Q: What is the target, and where is the binding site?

A: It is a SnoaL-like domain-containing protein from Frankiaceae, possibly just one domain of it. The site spans several strands and the neighbouring helices and loops. A structure prediction model supplies every structure and binding outcome here; none is measured.

Q: The target sequence is: MSSVQDVTARDWPDENDILQGFRLIDDRLVGDSESFALRALRERLAGELFGDAERVEPTLGSSFNLVTQAGDATTTTGRETLLQGFRRQAAAKGGVMMWIHFEDLVVEGDSIAGQGTLNTMMTGSLAARAGRSDVAPEDLCLTTVPVAFFIRSAAGVMTSEVLYMNVEASSSSVRRNGTMPDPARFLALVDRRDSTV

The starting binder, a nanobody numbered sequentially along its chain, is: QVQLVESGGGLVQPGGSLRLSCVDSRSVRNYFVMNWYRQAPGKERELVAALIGRRNTNYADSVKGRFTISRDNAKNTVYLQMRDLKPEDTAVYYCNLYLNPYGGDEPWGQGTQVTVSS

Here is the predicted structure of the unmutated complex.
């Protein structure tokens, strides 16, 4: 596969594309300013960007489980396993970024349903060290997977999540000579909440 | 309880080859992360190879260029092709398959023994 054709495509995310989910949540909080579910989701997603397990941990109840389903198979990811996953992401020191682009977001009380894409961007140096011969260290790789999820919360923390991922519809692309967003600068944009009332 | 069966191990001389198989009896072909781990006597279990999504592979430094992870969705099988085997590759090999990028808590299977000796 060659992704040279995609380096200038409109499909490569810019900062606004990555911030889309946070803006959507902030807009919904204007209409439901006391939604602990939305606040927990926002903090969960902020921590997920660069694998900040310490930021994710307070959003999770002590018995939190994520259950991913496909047909008759499941993967159950407990609280500690999820946090270790984020610690592995953080070990890349900004070289792996993960976010949700929302197509739909529905909130009813302590329950959230969402759909869209789960996006993972990584440096070419990480991909090349992992054995990809089609990627130079100065490139960026992006993987996008359609997802749907359902989250229950209580008392300001997430208590359960069900996740569906359509891996067969996933896409991958390479941006030649790309630059990862700087973690500190990007998180400052996330934390500023410019659209919040 | 265990839905994955590892096979294909055996005794082989240095420089030899083996292909390990991880068969899932369930109907699902939509795994996001497919891993092979190994555990040598007296050592911790270590990740050997991963296939993430459709194309993103990751290998331990000690096996790069010698091992290849792949899948056959029609047979619901994940493979680890091992070439140029060395005595330090001796271990029990385990697979696990996850439907998400975060990992899972399912118990390990029995694994398949690979022994490399002259």
């Amino acid at each position: 596969m060659s992704s040279v054709q995609d380096v200038t495509a409109r499909d490569w995310p810019d900062e606004n594309d990555i911030l889309q989910g946070f803006r959507l949540i902030d807009d919904r909080l204007v209409g439901d300013s006391e939604s602990f579910a939305l606040r927990a989701l926002r903090e969960r997603l902020a921590g997920e960007l660069f694998g900040d397990a310490e930021r994710v941990e307070p959003t999770l109840g002590s018995s939190f489980n994520l259950v991913t389903q496909a047909g008759d198979a499941t993967t159950t990811t407990g609280r500690e396993t999820l946090l270790q996953g984020f610690r592995r992401q953080a070990a890349a020191k900004g070289g792996v970024m993960m976010w949700i682009h929302f197509e739909d977001l529905v909130v009813e009380g302590d329950s959230i349903a969402g759909q869209g894409t789960l996006n993972t961007m990584m440096t070419g140096s990480l991909a090349a060290r992992a054995g990809r011969s089609d990627v130079a260290p100065e490139d960026l790789c992006l993987t996008t997977v359609p997802v749907a999820f359902f989250i229950r919360s209580a008392a300001g923390v997430m208590t359960s999540e069900v996740l569906y991922m359509n891996v067969e519809a996933s896409s991958s692309s390479v941006r030649r000579n790309g630059t990862m967003p700087d973690p500190a600068r990007f998180l400052a944009l996330v934390d500023r909440r410019d659209s919040t009332v | 309880q265990v839905q994955l069966v590892e096979s294909g191990g055996g005794l082989v001389q240095p420089g030899g080859s083996l292909r390990l198989s991880c068969v899932d009896s369930r109907s699902v072909r939509n795994y996001f992360v497919m891993n092979w781990y190994r555990q040598a006597p007296g050592k911790e279990r270590e990740l050997v190879a991963a296939l993430i999504g459709r194309r993103n592979t990751n290998y331990a430094d000690s096996v790069k260029g010698r091992f290849t992870i792949s899948r056959d969705n029609a047979k619901n099988t994940v493979y680890l092709q091992m070439r140029d085997l060395k005595p330090e590759d001796t271990a029990v090999y385990y697979c696990n398959l996850y439907l998400n990028p975060y990992g899972g808590d399912e118990p390990w299977g029995q694994g398949t023994q690979v022994t490399v000796s002259s």

Each step alters the working design, the best binder so far. The first replacement is p.Gly104Ser in CDR3, where glycine grazes target Thr75, Thr76, Thr77 and Thr81. Is it predicted to help, hinder or do neither?

A: It is a predicted hindrance, and is dropped. No reliable pose emerges, so contacts cannot explain the result.

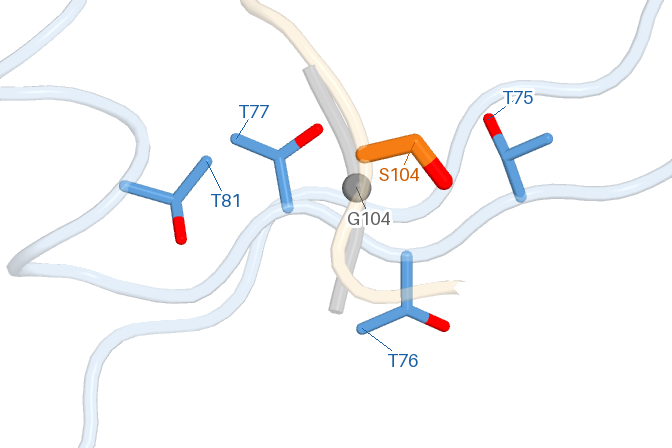
Replacement p.Gly104Ser near target Thr75, Thr76, Thr77 and Thr81, with old side chains gray, new ones orange and target residues blue. Only one of the repeated predictions is pictured each time, with dashes for its possible hydrogen bonds; some don't hold up in repeat predictions, and the text doesn't count them.

Q: Next, p.Arg55Gly and p.Asn58Met come together in CDR2. Arg55 brushes target Arg132, and Asn58 rests on target Ala130. How does the modelled bound state respond?

A: It is stabilised in the model, and both replacements enter the working design. The pose shifts: Met58 lies against target Met122, Leu126 and Ala127, Gly55 skims target Val4 and Ser172, and binder Arg29 gains a salt bridge to target Glu168. Methionine plausibly suits that nonpolar patch, but neither replacement can be credited alone.

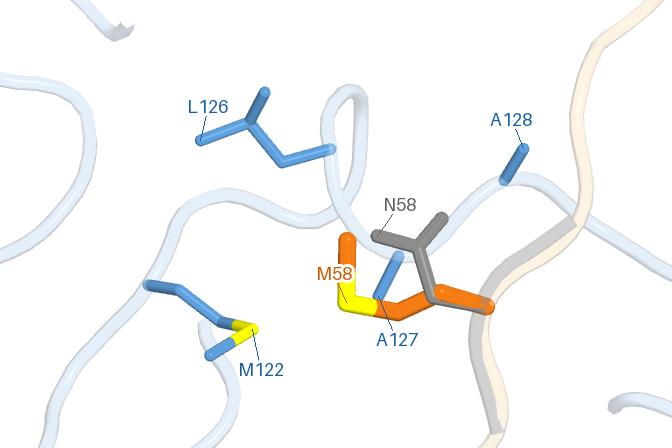
Replacement p.Asn58Met near target Met122, Leu126 and Ala127, with the old binder laid onto the new pose.

Q: Binder Ile52 contacts target Met122, while binder Asp105 hydrogen-bonds to target Thr81 and the backbone of Thr76 and Gly78. What is the predicted consequence of p.Ile52Thr with p.Asp105Glu?

A: Greatly reduced predicted binding, with no dependable pose; both are discarded. Threonine offers less nonpolar surface, and the longer glutamate may overshoot aspartate's partners. Either could be responsible.

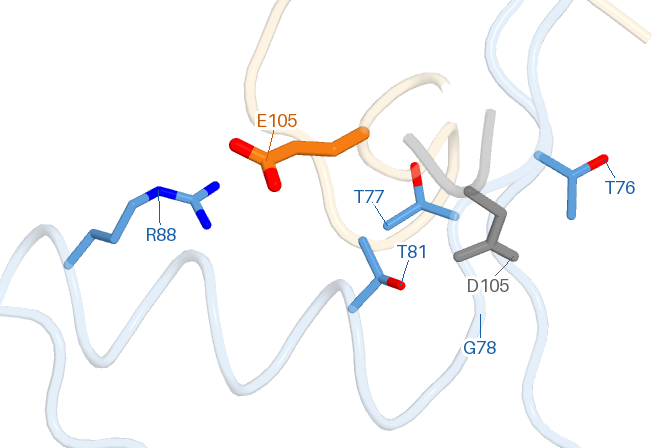
Replacement p.Asp105Glu near target Thr76, Gly78 and Thr81, with the variant laid onto the earlier pose.

Q: Binder Gly104 still only grazes the target's threonines. Does p.Gly104Leu reduce predicted affinity?

A: Yes, predicted affinity falls sharply, and glycine stays. The model finds no convincing pose. Perhaps this part of the loop cannot accommodate a bulky side chain.

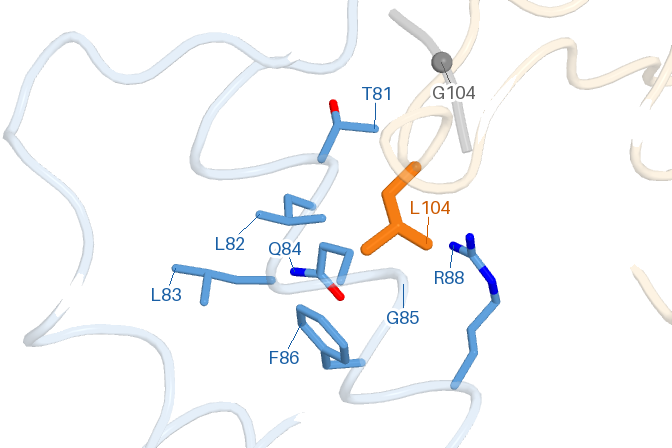
Replacement p.Gly104Leu near target Thr81, Gly85 and Arg88, with the variant laid onto the earlier pose.

Q: Binder Arg29 pairs with target Glu168, and binder Pro101 sits against target Met98 and Leu118. Is p.Arg29Tyr with p.Pro101Lys deleterious in the model?

A: Yes, severely so in the model, which gives no trustworthy pose. Neither is kept. Tyrosine cannot form the salt bridge, and lysine would bring charge to a nonpolar surface, but their effects cannot be separated.

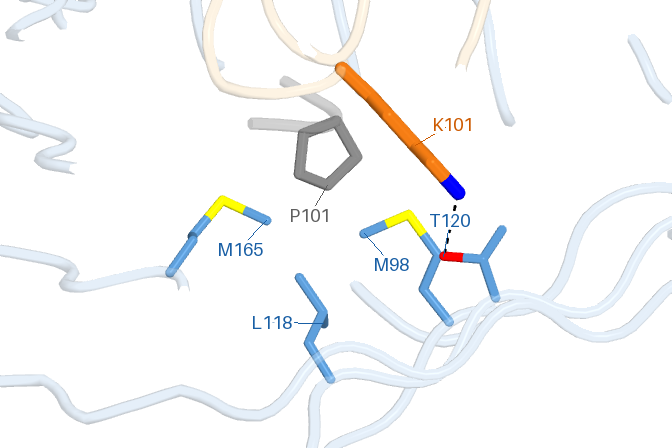
Replacement p.Pro101Lys near target Met98, Leu118 and Met165.

Q: In CDR2, Asn56 hydrogen-bonds to target Thr143. What is the verdict on p.Asn56Arg: help, hindrance or neither?

A: Neither, by prediction, so the working design stands. Arg56 approaches the like-charged target Arg132. Binder Arg29 loses its salt bridge, while binder Val28 gains contact with target Ala70, Gly71 and Ala73. These changes may offset each other, and the Thr143 bond appears dispensable.

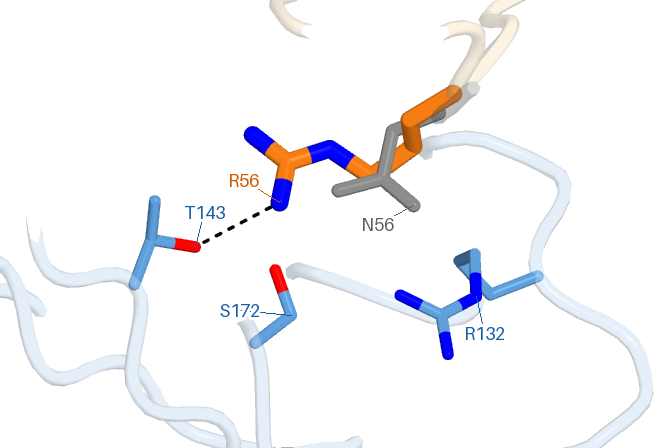
Replacement p.Asn56Arg near target Arg132 and Thr143, with the old binder laid onto the new pose.

Q: In CDR1, Asn30 touches target Ala70 and hydrogen-bonds to its backbone and to target Asp72. How does p.Asn30Lys affect the modelled bound state?

A: It is essentially unaltered in the model, and asparagine stays. Lys30 lies along target Ala70 and Ala73 and forms a salt bridge with Asp72, probably an even trade for the hydrogen bonds.

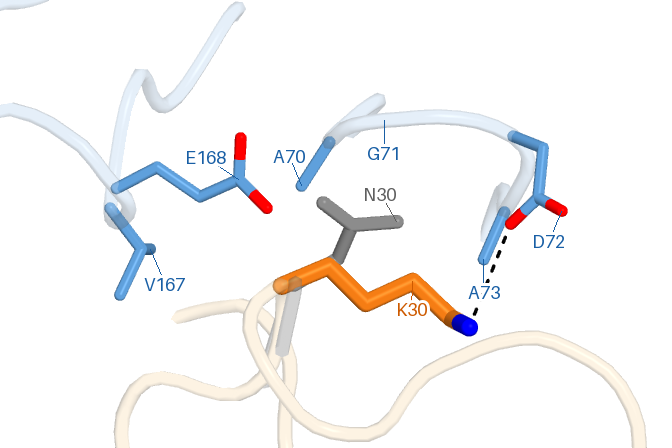
Replacement p.Asn30Lys near target Ala70, Asp72 and Ala73.

Q: With those same Asn30 bonds in place, how would you summarise p.Asn30Asp?

A: Predicted binding is much reduced, and the replacement is rejected. Asp30 still touches target Ala70 but loses the hydrogen bonds and sits near target Glu168, which exchanges its salt bridge with binder Arg29 for one with binder Arg54. This acidic neighbourhood seems to accept a neutral or positive residue but repel a negative one.

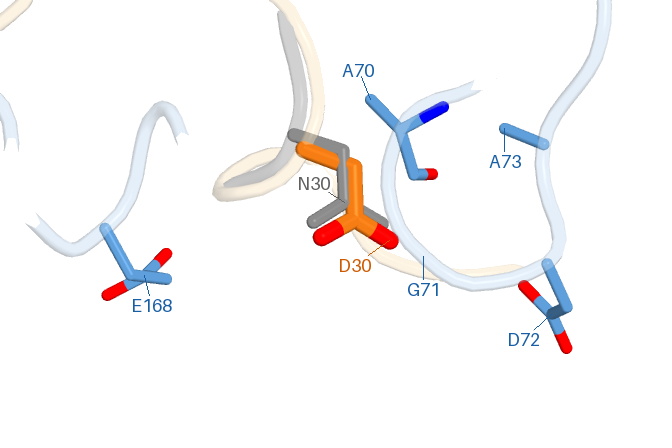
Replacement p.Asn30Asp near target Ala70, Asp72 and Glu168.

Q: Binder Gly55 skims target Val4 and Ser172. Does p.Gly55Tyr lower predicted affinity?

A: Yes, predicted affinity decreases, so glycine remains. Tyr55 presses against both residues and hydrogen-bonds to target Ser3, but binder Arg54 loses contact with target Ser170. The ring may cost more in loop geometry than its contacts repay.

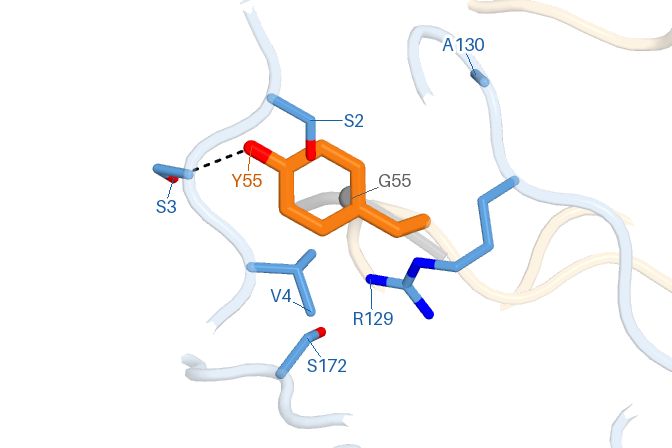
Replacement p.Gly55Tyr near target Ser3, Val4 and Ser172.

Q: In CDR3, Glu106 makes only glancing contact with target Thr74 and Thr75. Is p.Glu106Phe predicted to be deleterious?

A: Yes, strongly deleterious by prediction, and it is dropped. Phe106 settles on Thr75, but binder Phe32 leaves target Val167, and binder Asn30 and Tyr102 lose hydrogen bonds to target Ala70 and Arg88, respectively. The ring may disturb how the binder sits overall.

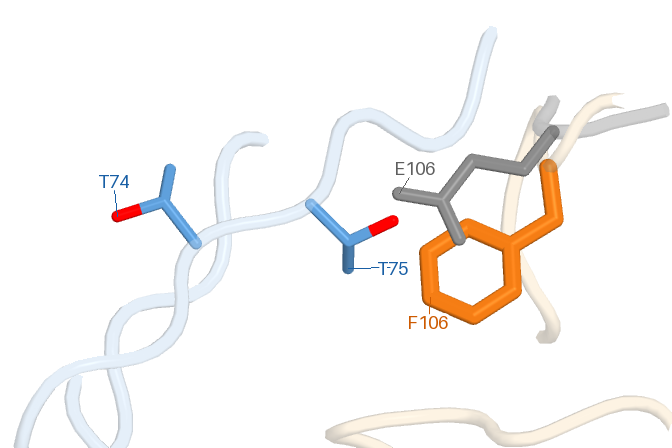
Replacement p.Glu106Phe near target Thr74 and Thr75.

Q: In CDR2, Gly53 lightly touches target Thr143 and Ser170. Does p.Gly53Ser help, hinder or do neither?

A: It is a predicted hindrance and is not kept. Ser53 hydrogen-bonds to Ser170, but the binder's Phe32 and Tyr102 again lose their links to target Val167 and Arg88. Even a small side chain may displace the binder here.

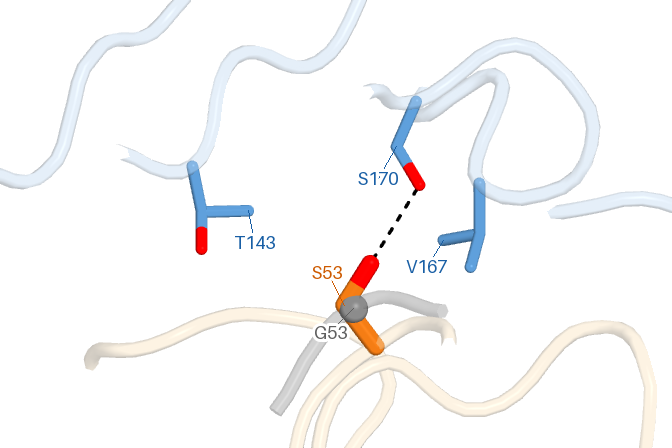
Replacement p.Gly53Ser near target Thr143, Val167 and Ser170.

Q: Binder Asn56 still hydrogen-bonds to target Thr143. How would you characterise the bound state with p.Asn56Leu?

A: It is predicted to be stabilised, and Leu56 joins the working design. Leucine nestles against target Met122, Ala127 and Cys141, while binder Tyr59 gains contact with target Arg129. These nonpolar neighbours probably reward leucine more than asparagine or arginine.

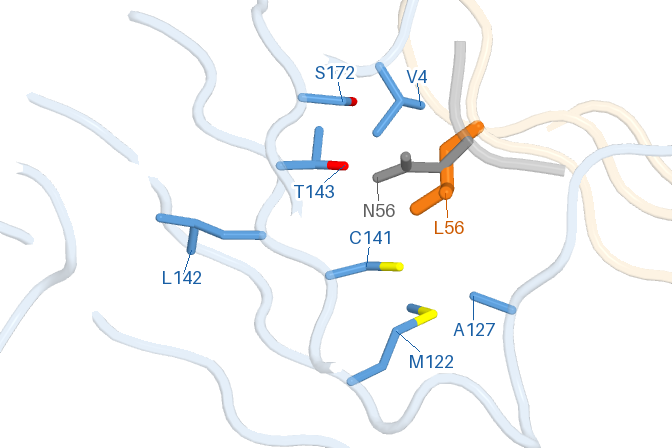
Replacement p.Asn56Leu near target Met122, Ala127 and Cys141.

Q: Now p.Gly104Ser returns, with glycine still brushing target Thr75, Thr76, Thr77 and Thr81. What is the predicted consequence?

A: Enhanced predicted binding, so Ser104 is carried forward. Serine touches the same threonines just as lightly, and binder Tyr59 leaves target Arg129, so contacts do not explain the gain. The reversal suggests that serine's effect depends on the CDR2 replacements made since the first step.

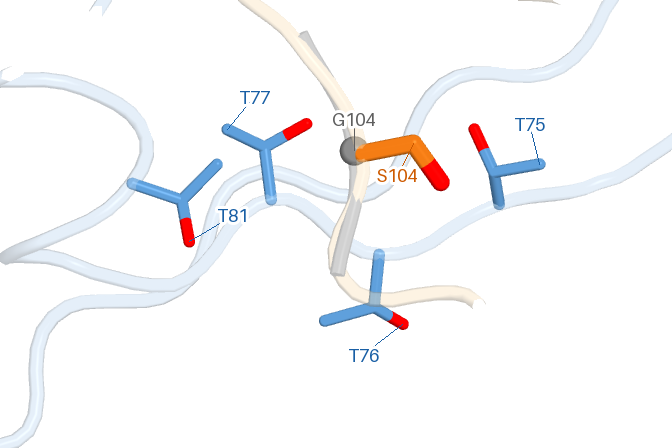
Replacement p.Gly104Ser near target Thr75, Thr76, Thr77 and Thr81.

Q: Given that light contact from binder Ser104, does p.Ser104Met reduce predicted affinity?

A: Yes, predicted affinity decreases, and serine stays. Met104 leans on target Thr75, but binder Glu106 loses its contact there and binder Ile52 leaves target Met122. As with leucine, bulk seems poorly tolerated.

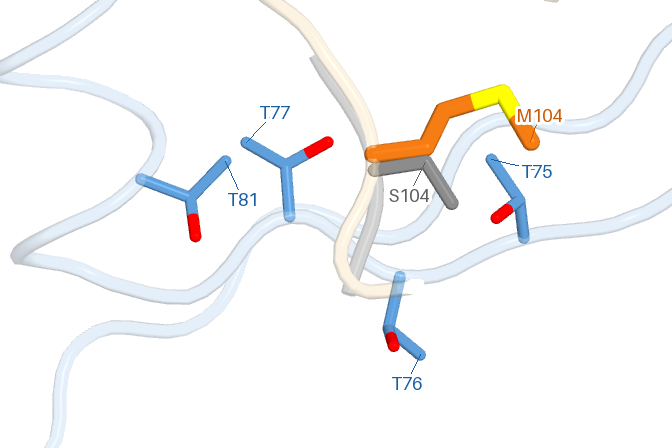
Replacement p.Ser104Met near target Thr75, Thr76, Thr77 and Thr81.

Q: In CDR3, Leu99 lies across target Thr68, Ala70, Ala73, Thr74 and Thr75. Is p.Leu99Gln deleterious in the model?

A: Yes, the predicted loss is large, and leucine remains. Gln99 keeps those neighbours and adds a backbone hydrogen bond to Thr75, but binder Arg26 and Ser27 lose contacts along target Asp72 to Thr74. A surface rich in methyl groups probably prefers leucine to a polar amide.

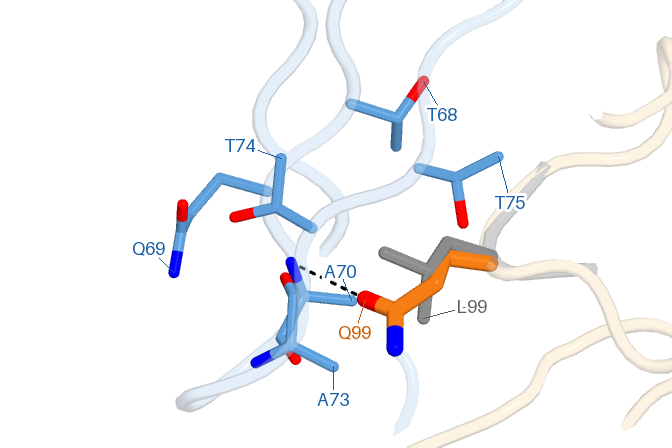
Replacement p.Leu99Gln near target Thr68, Ala70, Ala73 and Thr75.

Q: Binder Tyr102 sits among target Leu66, Leu82, Phe86 and Met98, hydrogen-bonding to target Glu48 and, through its backbone, Arg88. Is p.Tyr102Phe a help, a hindrance or neither?

A: Neither, in the prediction, so tyrosine stays. Phe102 keeps the packing and the backbone bond but cannot hydrogen-bond to Glu48. The ring apparently matters more than the hydroxyl.

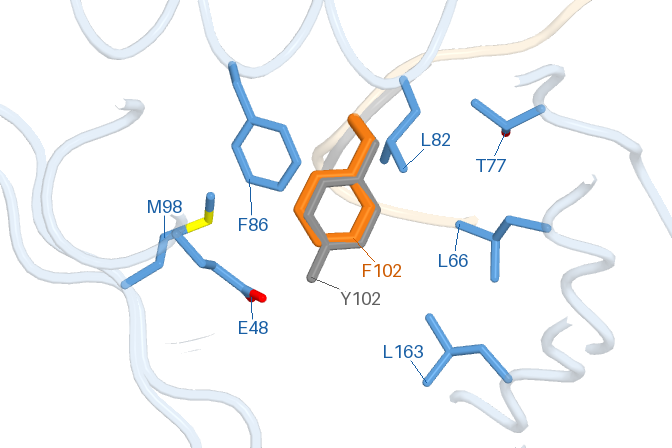
Replacement p.Tyr102Phe near target Glu48, Leu66, Leu82, Phe86 and Met98.

Q: Binder Arg26 contacts target Ala73 and hydrogen-bonds to the backbone of Thr74, while binder Gly53 grazes target Ser170. What does p.Arg26Thr with p.Gly53Glu do to the bound state?

A: It is greatly destabilised in the model, and both are discarded. Thr26 scarcely reaches target Asp72 and Ala73, Glu53 takes up contact with target Thr143 as binder Phe32 loses it, and binder Asn30 lets go of target Ala70 and Asp72. Lost reach, crowding or both could be responsible.

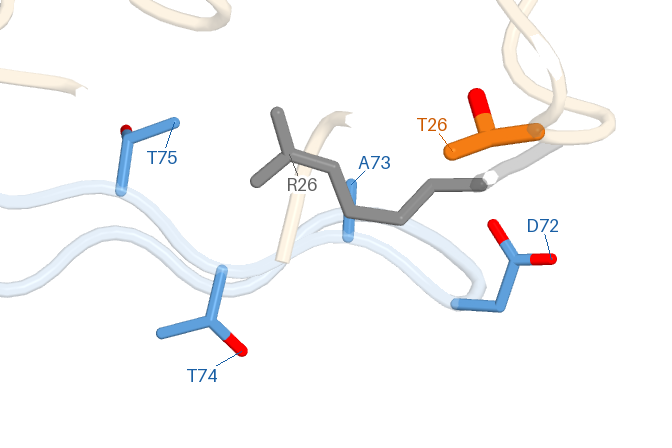
Replacement p.Arg26Thr near target Asp72, Ala73 and Thr74.

Q: The backbone of binder Gly103 hydrogen-bonds to target Thr77. How would you summarise p.Gly103Glu?

A: Sharply reduced predicted binding, so glycine stays. Glu103 keeps that bond and forms a salt bridge with target Arg88, but binder Asn100, Tyr102 and Thr57 lose hydrogen bonds to target Thr77, Arg88 and Ala128, respectively. The loop probably needs glycine's small size or flexibility.

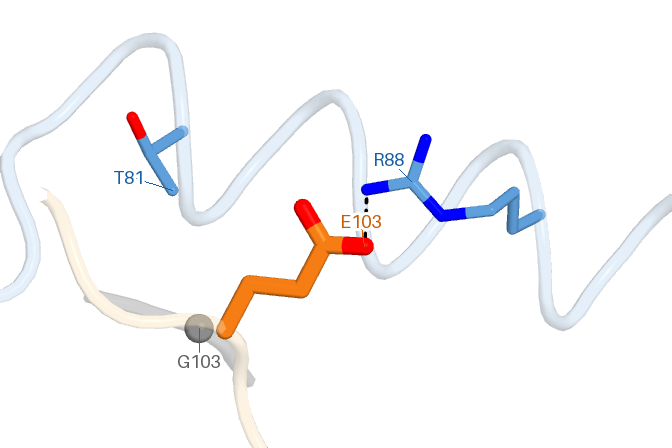
Replacement p.Gly103Glu near target Thr81 and Arg88.

Q: Which design is best overall?

A: The one carrying p.Arg55Gly, p.Asn56Leu, p.Asn58Met and p.Gly104Ser. Its predicted binding is far better than the starting binder's, and its interface is modelled with confidence.

Its sequence is: QVQLVESGGGLVQPGGSLRLSCVDSRSVRNYFVMNWYRQAPGKERELVAALIGRGLTMYADSVKGRFTISRDNAKNTVYLQMRDLKPEDTAVYYCNLYLNPYGSDEPWGQGTQVTVSS

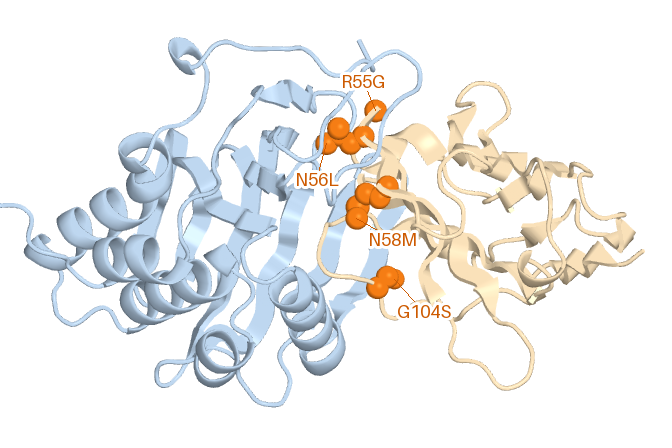
The final complex, with the target pale blue, the binder pale orange and side chains that differ from the start as orange spheres.

Q: What does this target want from a binder?

A: In CDR3, the predictions favor nonpolar Leu99 on the target's alanine and threonine surface and an aromatic ring at 102 in its hydrophobic pocket. Asn100 and Asp105 supply hydrogen bonds and Pro101 adds packing, though none is tested alone. Glycine suits 103, and 104 should stay small.

In CDR2, they favor glycine at 53 and 55 and nonpolar side chains at 56 and probably 58. In the final model, binder Leu56 meets target Val4, Cys141 and Ser172, and binder Met58 meets target Leu126 and Ala127. In CDR1, Arg26, Arg29 and Phe32 hold further contacts, and position 30 takes asparagine or lysine.

The predictions disfavor negative charge at binder position 30, a polar amide at 99 and bulky hydrophobic residues at 104 or 106. They also caution against gaining a local hydrogen bond or salt bridge at the cost of contacts elsewhere.